# Side-chain swaps in a nanobody against PqqD

The target is coenzyme PQQ synthesis protein D (PqqD) from Thermoactinomycetaceae: MKLALPDHVQISEVDGKYVLLDCRGNFFYTVSQSGAEFIEQVRQHGDMRRAIEKISMDHLVLFERVQDEMTSFADHLIQKGLLIKT

The starting nanobody, numbered sequentially along its chain, is: QVQLVESGGGLVQAGGSLRLSCAVSGRTSGVYILGWFRQAPGKEREFVAGITWSDGTTYVADSAKGRFTISRDNAKNSVYLQMDSLKPEDTALYYCAALRPTPSSHPFFWIYRVYWGQGTQVTVSS

Predicted starting complex, target first:
């Protein structure tokens, strides 16, 4: 599955983390460290499986657990209009 | 609802300084962050700096670190953006914003509704 940030979502870096502005809905988002790591993978390549593999390796967490968490996060972001499937 | 009135914009030469002010009034309960955003021509609005209402913790976008300082005067219900070492790239309409938390059903992010001021123009000539 490939994912992208839509054009109406503006990202800024603050102290090594991301903040997001939804320019259409007047909503602002701050993200956890885990959320920021996932969003960075989306920005770099957008490949869901590669993102899960990287995060799993970086934190020594089972792939299936990272997959469950990141799938839940991605689905929520899609529902909010902050990610799109490509 | 919360009201935000910006002032202090203007024309300034590159390398100069400018101080923006934001007067905050109306319904302020529940406001968590006061901040500054900017929008350059042809670009989307972007975060510049923020300050938490309760404890004064500041956040500055990496693009503005070392040059811009956000502060708050509780007695005047005002928020300031001190902009030093200004560059032509800082030319934009600057908005004061109030961020009120809203519920989130996911632990990886926090959601804020944004309430905007009218904006004040900053123009930096080379």
């Amino acid at each position: 599955m490939k994912l992208a940030l839509p054009d109406h979502v503006q990202i800024s870096e603050v102290d090594g983390k991301y903040v997001l502005l939804d320019c259409r809905g007047n909503f602002f988002y701050t993200v956890s460290q885990s959320g920021a790591e996932f969003i960075e993978q989306v920005r770099q390549h957008g490949d869901m499986r590669r993102a899960i593999e990287k995060i799993s390796m970086d934190h020594l967490v089972l792939f299936e657990r990272v997959q469950d968490e990141m799938t839940s996060f991605a689905d929520h972001l899609i529902q909010k209009g902050l990610l799109i499937k490509t | 609802q919360v009201q935000l009135v910006e002032s202090g914009g203007g024309l300034v030469q590159a390398g100069g300084s400018l101080r923006l002010s934001c007067a905050v009034s109306g319904r302020t309960s529940g406001v968590y962050i006061l901040g500054w955003f900017r929008q350059a021509p042809g670009k989307e609005r972007e975060f510049v700096a923020g300050i938490t209402w309760s404890d004064g913790t500041t956040y500055v976008a990496d693009s503005a670190k070392g040059r811009f300082t956000i502060s708050r005067d509780n007695a005047k219900n005002s928020v300031y953006l001190q902009m030093d070492s200004l560059k032509p790239e800082d030319t934009a309409l600057y908005y004061c914003a109030a961020l009120r938390p809203t519920p989130s059903s996911h632990p990886f992010f926090w959601i804020y509704r944004v309430y905007w001021g009218q904006g004040t123009q900053v123009t930096v000539s080379s």

All structures and binding effects here are computed, not measured.

1. What happens with tyrosine in place of Phe109, threonine in place of Trp110 and threonine in place of Ile111, all in the binder's CDR3? Phe109 touches the target's Tyr29, Val31, Phe73, His76 and Leu77. Trp110 lies against Val31 and Ser32 and pairs its backbone with Thr30, while Ile111 meets Phe27 and Tyr29. Predicted affinity rises, and this variant becomes the running best. Tyr109 trades Val31 and His76 for Lys80, Thr110 keeps only the backbone hydrogen bond, and Thr111 touches only Tyr29. The binder's Ser105 gains a backbone hydrogen bond to His76. Shedding bulk may help the loop settle, but no single swap can be credited.

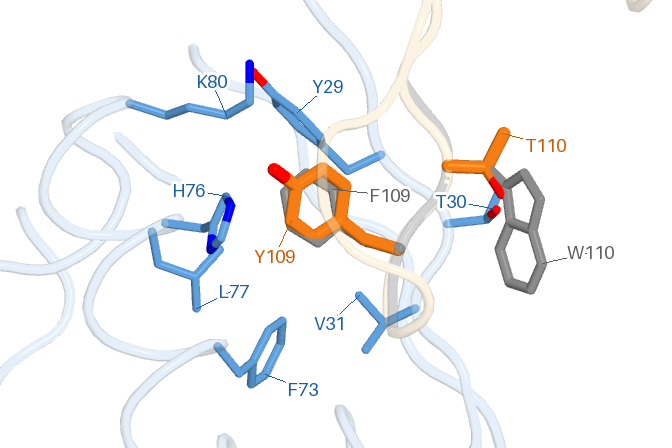
Tyrosine in place of Phe109 and threonine in place of Trp110, with old side chains gray, new ones orange and target residues, including Tyr29, Thr30 and Phe73, blue. Each close-up shows one of several predicted models, with close polar atoms joined by dashes; some don't hold up in repeat predictions, and the text doesn't count them.

2. How does leucine fare in place of the binder's Tyr109, which touches the target's Tyr29, Phe73, Leu77 and Lys80? Predicted affinity rises again, so leucine joins both threonines in the running best. Leu109 keeps Tyr29 and Phe73, gives up Leu77 and Lys80, and reaches Val31, while nearby contacts shift. A compact, nonpolar side chain probably suits this hydrophobic patch between strand and helix better than a ring bearing a hydroxyl.

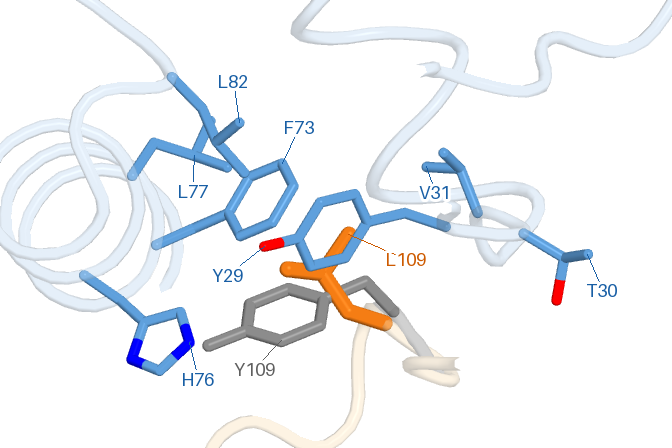
Leucine in place of Tyr109, near the target's Tyr29, Val31, Phe73 and Leu77.

3. What about isoleucine in place of Thr110, phenylalanine in place of Tyr112 and lysine in place of Arg113? In CDR3, Thr110 pairs its backbone with the target's Thr30, Tyr112 both pairs with and leans on Phe28, and Arg113 touches Phe27. Predicted affinity holds steady, and the running best stands. All these contacts survive, probably because they depend on backbone and nonpolar surfaces that the replacements also offer.

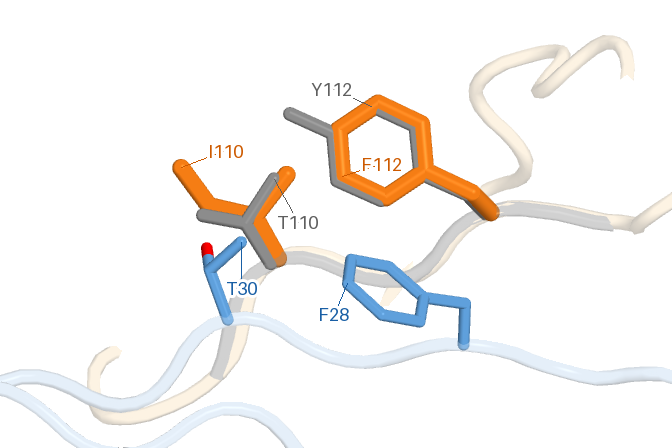
Phenylalanine in place of Tyr112 and isoleucine in place of Thr110, beside the target's Phe28 and Thr30.

4. What follows from tryptophan in place of Tyr59, alanine in place of Ser105 and asparagine in place of Thr110? Tyr59, in CDR2, touches the target's Val14. In CDR3, Ser105 hydrogen-bonds to His76 and Thr110 pairs with Thr30. Predicted affinity is about the same, so nothing is carried forward. Trp59 additionally reaches Thr30 and Asn110 adds a hydrogen bond to it, while Ala105 only grazes His76. The gains and the loss may cancel, or each may matter little.

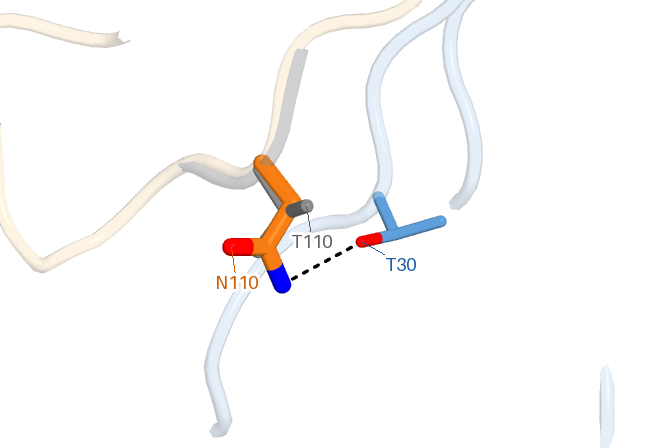
Asparagine in place of Thr110, beside the target's Thr30.

5. How does the binder respond to glutamate in place of Tyr32 in CDR1, with arginine in place of Thr52 and of Trp53 in CDR2? None of the old residues has a lasting contact with the target. Predicted affinity is essentially unchanged, as is the running best. The new side chains find no steady partners either, so their charges probably sit too far away to count.

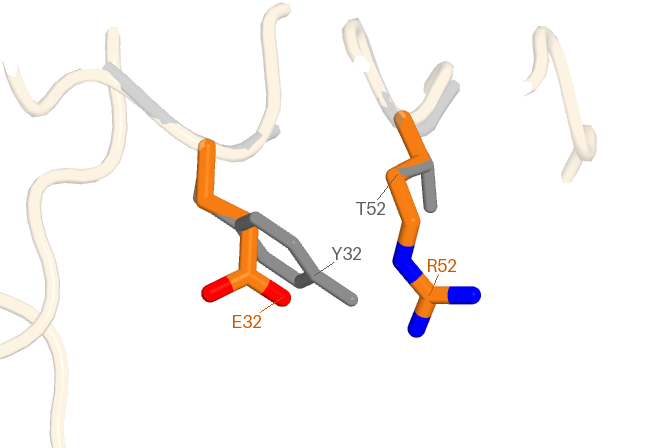
Glutamate in place of Tyr32 and arginine in place of Thr52, with no target residue near enough to draw.

6. What does lysine do in place of the binder's Thr110, whose backbone bonds to the target's Thr30? Predicted affinity stays level, and threonine remains. Lys110 makes the same bond and adds nothing, which suggests that this position works mainly through its backbone.

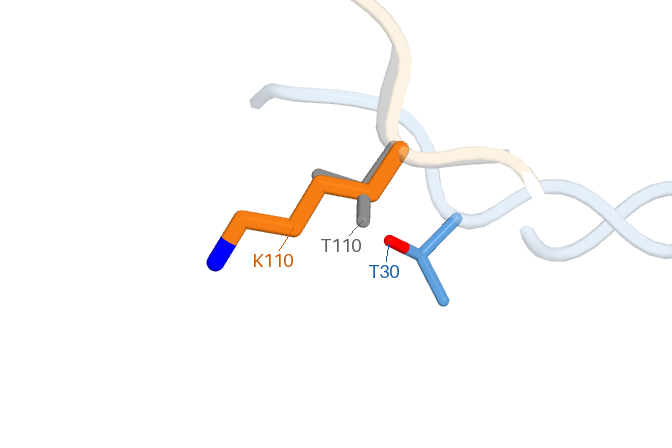
Lysine in place of Thr110, next to the target's Thr30.

7. What is the effect of glutamine in place of His106? This CDR3 histidine hydrogen-bonds to the target's Ser72 and the backbone of Phe73, and rests against Phe73 and His76. Predicted affinity falls, and histidine is kept. Gln106 still touches Phe73 and His76 but loses the hydrogen bonds, and the binder's Ser105 loses its bond to His76. The rigid ring probably positions its nitrogens against this helix in a way a flexible amide does not reproduce.

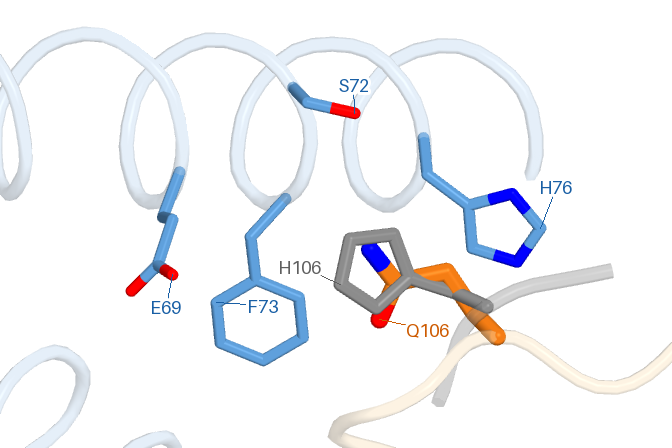
Glutamine in place of His106, near the target's Ser72, Phe73 and His76.

8. What comes of aspartate in place of the binder's Thr111, which touches the target's Tyr29? Predicted affinity shows no real change, and the swap is not kept. Asp111 retains Tyr29 and forms a salt bridge with the target's Lys80. That attraction may only repay the cost of drawing the charges away from water.

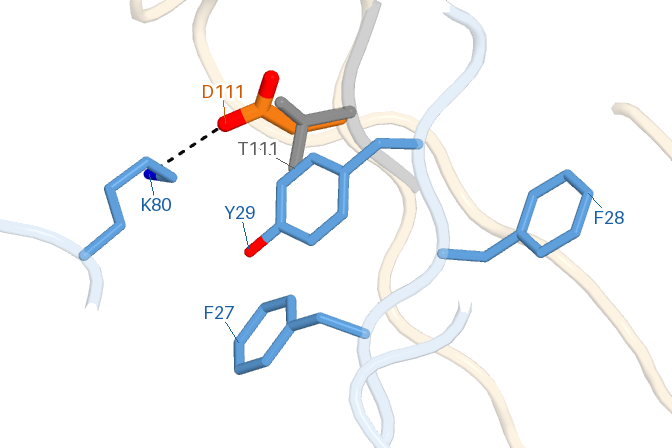
Aspartate in place of Thr111, near the target's Tyr29 and Lys80.

9. How does CDR3 fare with leucine in place of Phe108, aspartate in place of Thr110 and asparagine in place of Tyr112? Phe108 pairs its backbone with the target's Ser32 and nestles among Ser32, Ser34, Gly35, Met70 and Phe73. Thr110 pairs with Thr30, and Tyr112 pairs with and leans on Phe28. Predicted affinity falls sharply, leaving the running best in place. Backbone pairing persists, and Asn112 adds a hydrogen bond to the Phe28 backbone. Leu108 touches Glu69, Met70 and Phe73 but no longer fits against Ser32, Ser34 or Gly35. Losing the aromatic rings is a plausible cause, though the swaps cannot be separated.

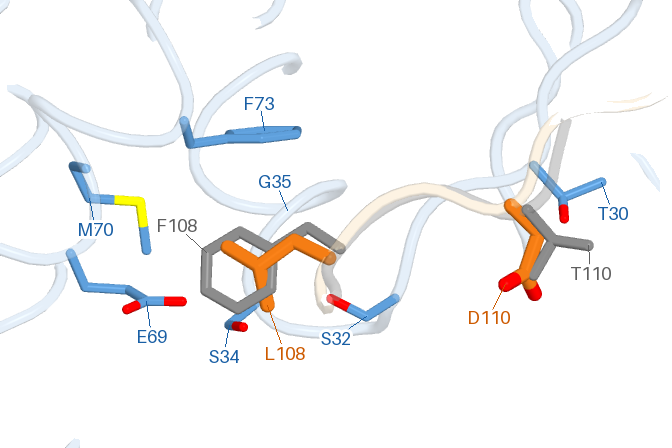
Leucine in place of Phe108 and aspartate in place of Thr110, near the target's Thr30, Ser32, Met70 and Phe73.

10. What happens with arginine alone in place of the binder's Phe108, whose ring sits among the target's Ser32, Ser34, Gly35, Met70 and Phe73? Predicted affinity falls, so phenylalanine stays. Arg108 gains a salt bridge with Glu69 and a hydrogen bond to Ser34 but loses Gly35. The binder's Ser105 also lets go of His76, and Leu109 shifts from Val31 toward Leu77. The polar gains apparently do not make up for the ring's fit.

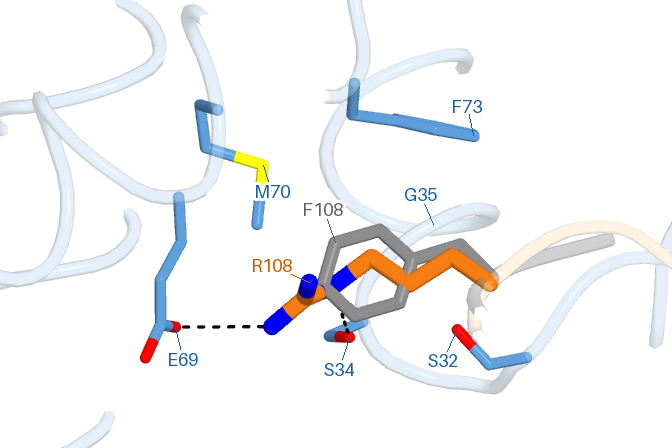
Arginine in place of Phe108, near the target's Ser34, Glu69, Met70 and Phe73.

11. What results from isoleucine in place of Leu99, phenylalanine in place of Thr111 and serine in place of Arg113? These CDR3 residues touch the target's Phe28, Tyr29 and Phe27, respectively. Predicted affinity falls steeply, and all three swaps are dropped. The variant has no reliably modelled placement on the target, so contacts cannot explain the loss or assign it to one swap.

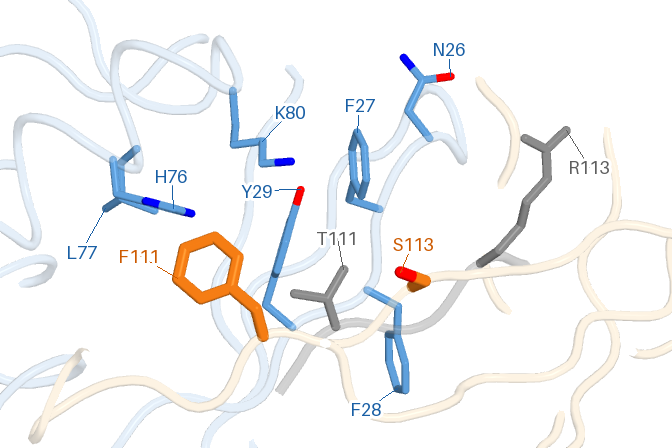
Phenylalanine in place of Thr111 and serine in place of Arg113, with the target's Phe27, Phe28 and Tyr29.

12. How does glutamine do in place of the binder's Leu109, which touches the target's Tyr29, Val31 and Phe73? Predicted affinity falls, and leucine is retained. Gln109 keeps Val31 and Phe73 but trades Tyr29 for His76, while the binder's Phe108 loosens from Ser32 and Gly35. An amide probably gives up water here without finding a hydrogen-bond partner in return.

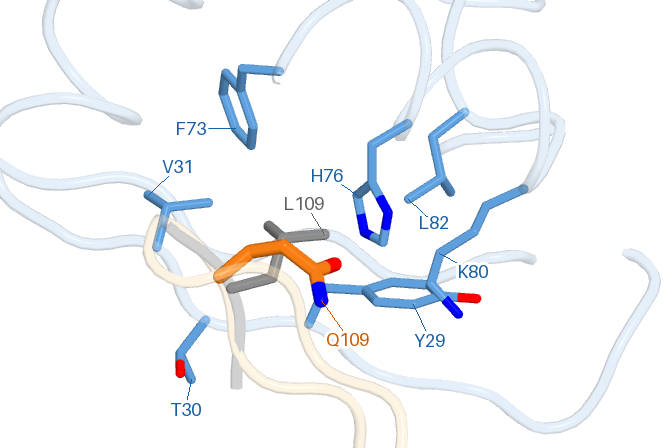
Glutamine in place of Leu109, near the target's Tyr29, Val31, Phe73 and His76.

13. What about phenylalanine alone in place of the binder's Tyr112, which pairs with and leans on the target's Phe28? Predicted affinity is much the same, and tyrosine stays. Phe112 preserves the backbone bond and the packing, so the hydroxyl appears dispensable.

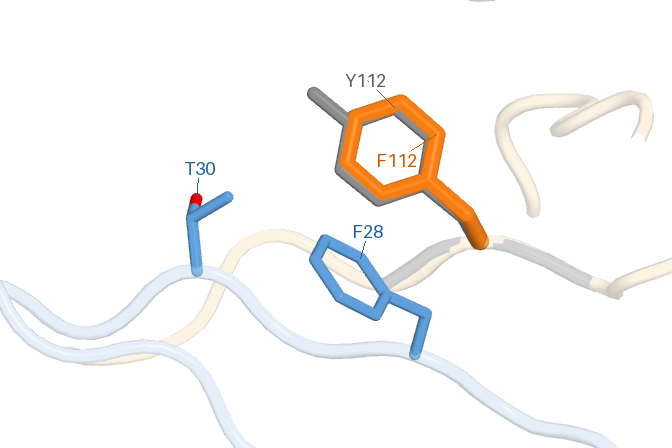
Phenylalanine in place of Tyr112, beside the target's Phe28 and Thr30.

14. What follows from histidine in place of Leu99, asparagine in place of Ser105 and tryptophan in place of Thr111? In the running best, Leu99 touches the target's Phe28, Ser105 hydrogen-bonds to His76 and Thr111 meets Tyr29. Predicted affinity falls a long way, and nothing is kept. The modelled complex is too uncertain to read contacts from. Polarity at binder position 99 or bulk at 111 could contribute, but neither is isolated.

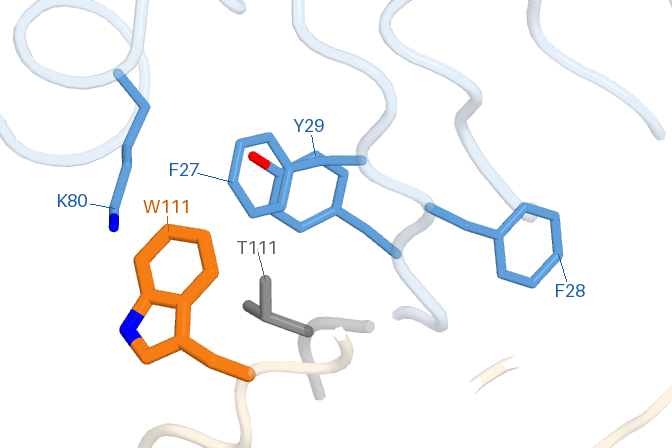
Tryptophan in place of Thr111, laid onto the earlier design's pose near the target's Phe27, Tyr29 and Lys80.

15. What is the effect of histidine in place of Phe108, serine in place of Leu109 and phenylalanine in place of Arg113? Phe108 spans the target's Ser32, Ser34, Gly35, Met70 and Phe73, Leu109 meets Tyr29, Val31 and Phe73, and Arg113 touches Phe27. Predicted affinity falls heavily, and the running best is unchanged. His108 hydrogen-bonds to Ser32 and Ser34 but loses Gly35, Ser109 only brushes the target, and Phe113 adds Asn26. The binder's Ser105 and His106 lose their bonds to His76 and Phe73, respectively. Weaker hydrophobic packing at 108 and 109 is a likely cause, though the blame cannot be divided.

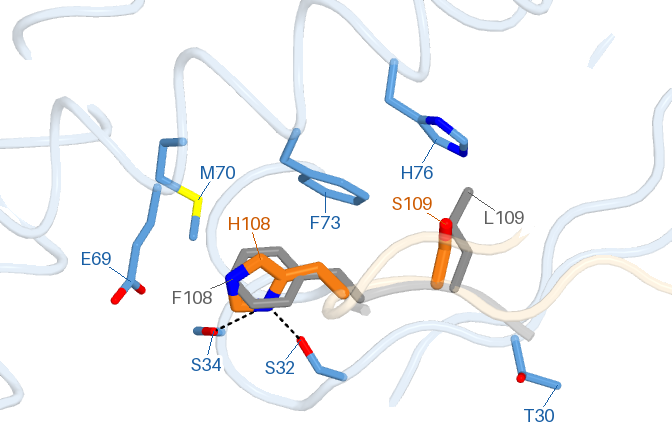
Histidine in place of Phe108 and serine in place of Leu109, near the target's Ser32, Ser34 and Phe73.

16. How does valine fare in place of the binder's Phe108, which lies among the target's Ser32, Ser34, Gly35, Met70 and Phe73? Predicted affinity falls sharply, so the ring stays. Val108 keeps the backbone bond to Ser32, but its side chain reaches only Phe73. This pocket seems to need size as well as hydrophobicity, which may explain why the longer arginine costs less.

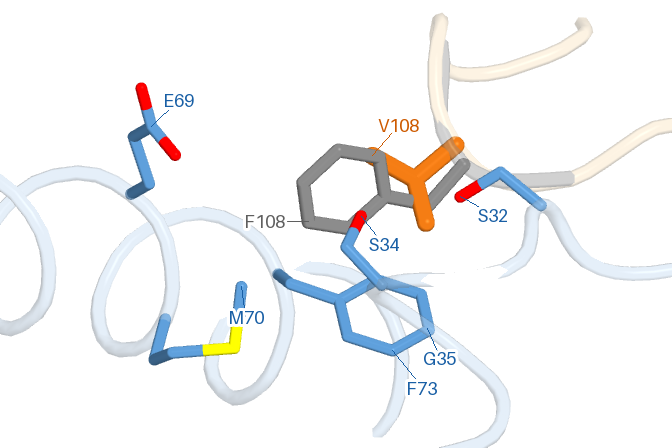
Valine in place of Phe108, near the target's Ser32, Gly35, Met70 and Phe73.

17. What does arginine do in place of the binder's Leu99, which rests against the target's Phe28? Predicted affinity falls steeply, and leucine remains. No dependable binding arrangement emerges, so any reason is tentative. Leucine's particular shape may both fit Phe28 and support CDR3, a role a long, charged side chain would fill poorly.

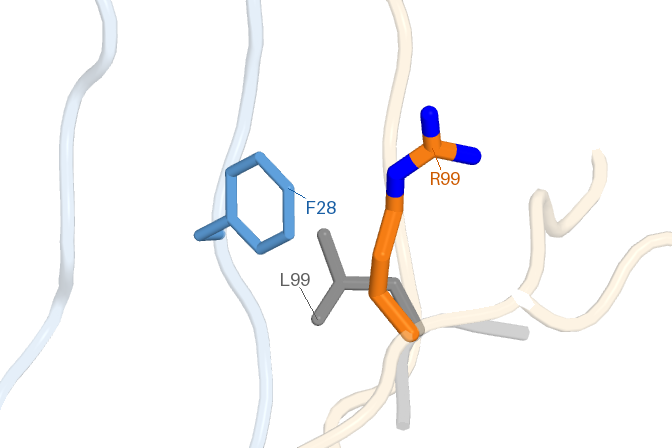
Arginine in place of Leu99, beside the target's Phe28.

18. What comes of alanine in place of Leu99, isoleucine in place of Phe108 and isoleucine in place of Thr110? Leu99 touches the target's Phe28, Phe108 fills the pocket by Gly35, Met70 and Phe73, and Thr110 pairs with Thr30. Predicted affinity falls far below that of the running best, and the swaps are discarded. The binder's placement is too uncertain to show new contacts. Since isoleucine at 110 is tolerated in variant 3, the smaller side chains at 99 and 108 are the likelier causes.

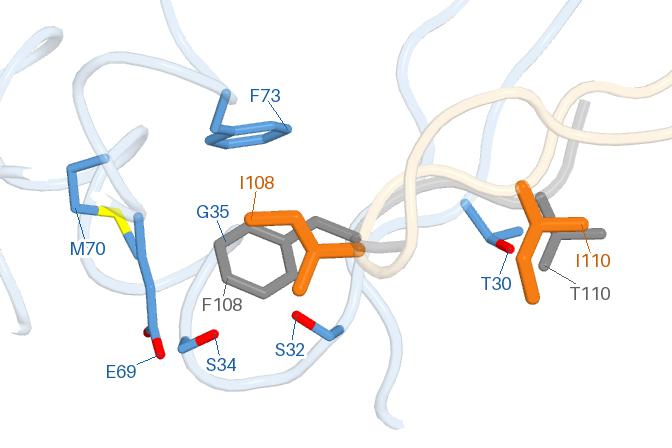
Isoleucine in place of Phe108 and of Thr110, with the target's Thr30, Ser32, Met70 and Phe73.

The overall best is variant 2, which carries Leu109, Thr110 and Thr111 and has a confidently modelled interface and far higher predicted affinity than the start: QVQLVESGGGLVQAGGSLRLSCAVSGRTSGVYILGWFRQAPGKEREFVAGITWSDGTTYVADSAKGRFTISRDNAKNSVYLQMDSLKPEDTALYYCAALRPTPSSHPFLTTYRVYWGQGTQVTVSS

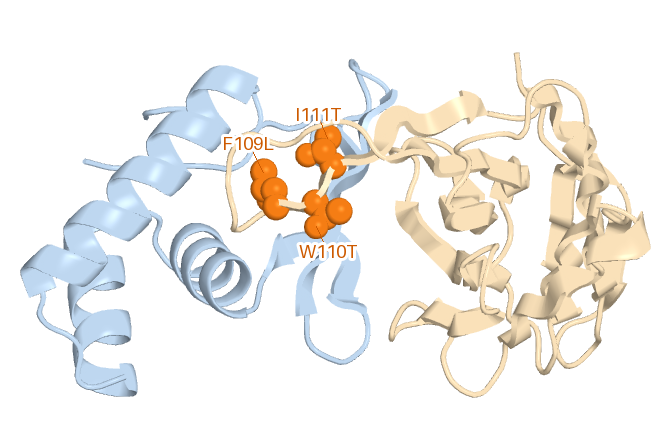
The final complex, with the target pale blue, the binder pale orange and the side chains that differ from the start as orange spheres.

The predictions favor a CDR3 that runs along the target's strand, with the backbones of binder residues 108, 110, 112 and 114 bonded to Ser32, Thr30, Phe28 and Asn26. The binder's framework residues Phe37, Phe47 and Trp116 cover the target's Val14, Val19, Leu21 and Phe28, and its Lys65 forms a salt bridge with Asp15, though these positions are untested.

Among CDR3 side chains, the predictions favor a large, nonpolar ring at 108, leucine at 109 for the hydrophobic patch, and histidine at 106 for hydrogen bonds to the helix. They also favor keeping Leu99 against the target's Phe28, since every variant that replaces it loses much predicted affinity, though only arginine is tried alone. Binder position 110 accepts varied side chains, 111 accepts threonine or aspartate, and 112 accepts either tyrosine or phenylalanine. The changes to avoid are shrinking or charging 108, making 109 polar and, less certainly, putting a bulky ring at 111. An extra salt bridge or hydrogen bond is not, on its own, a reason to expect tighter binding.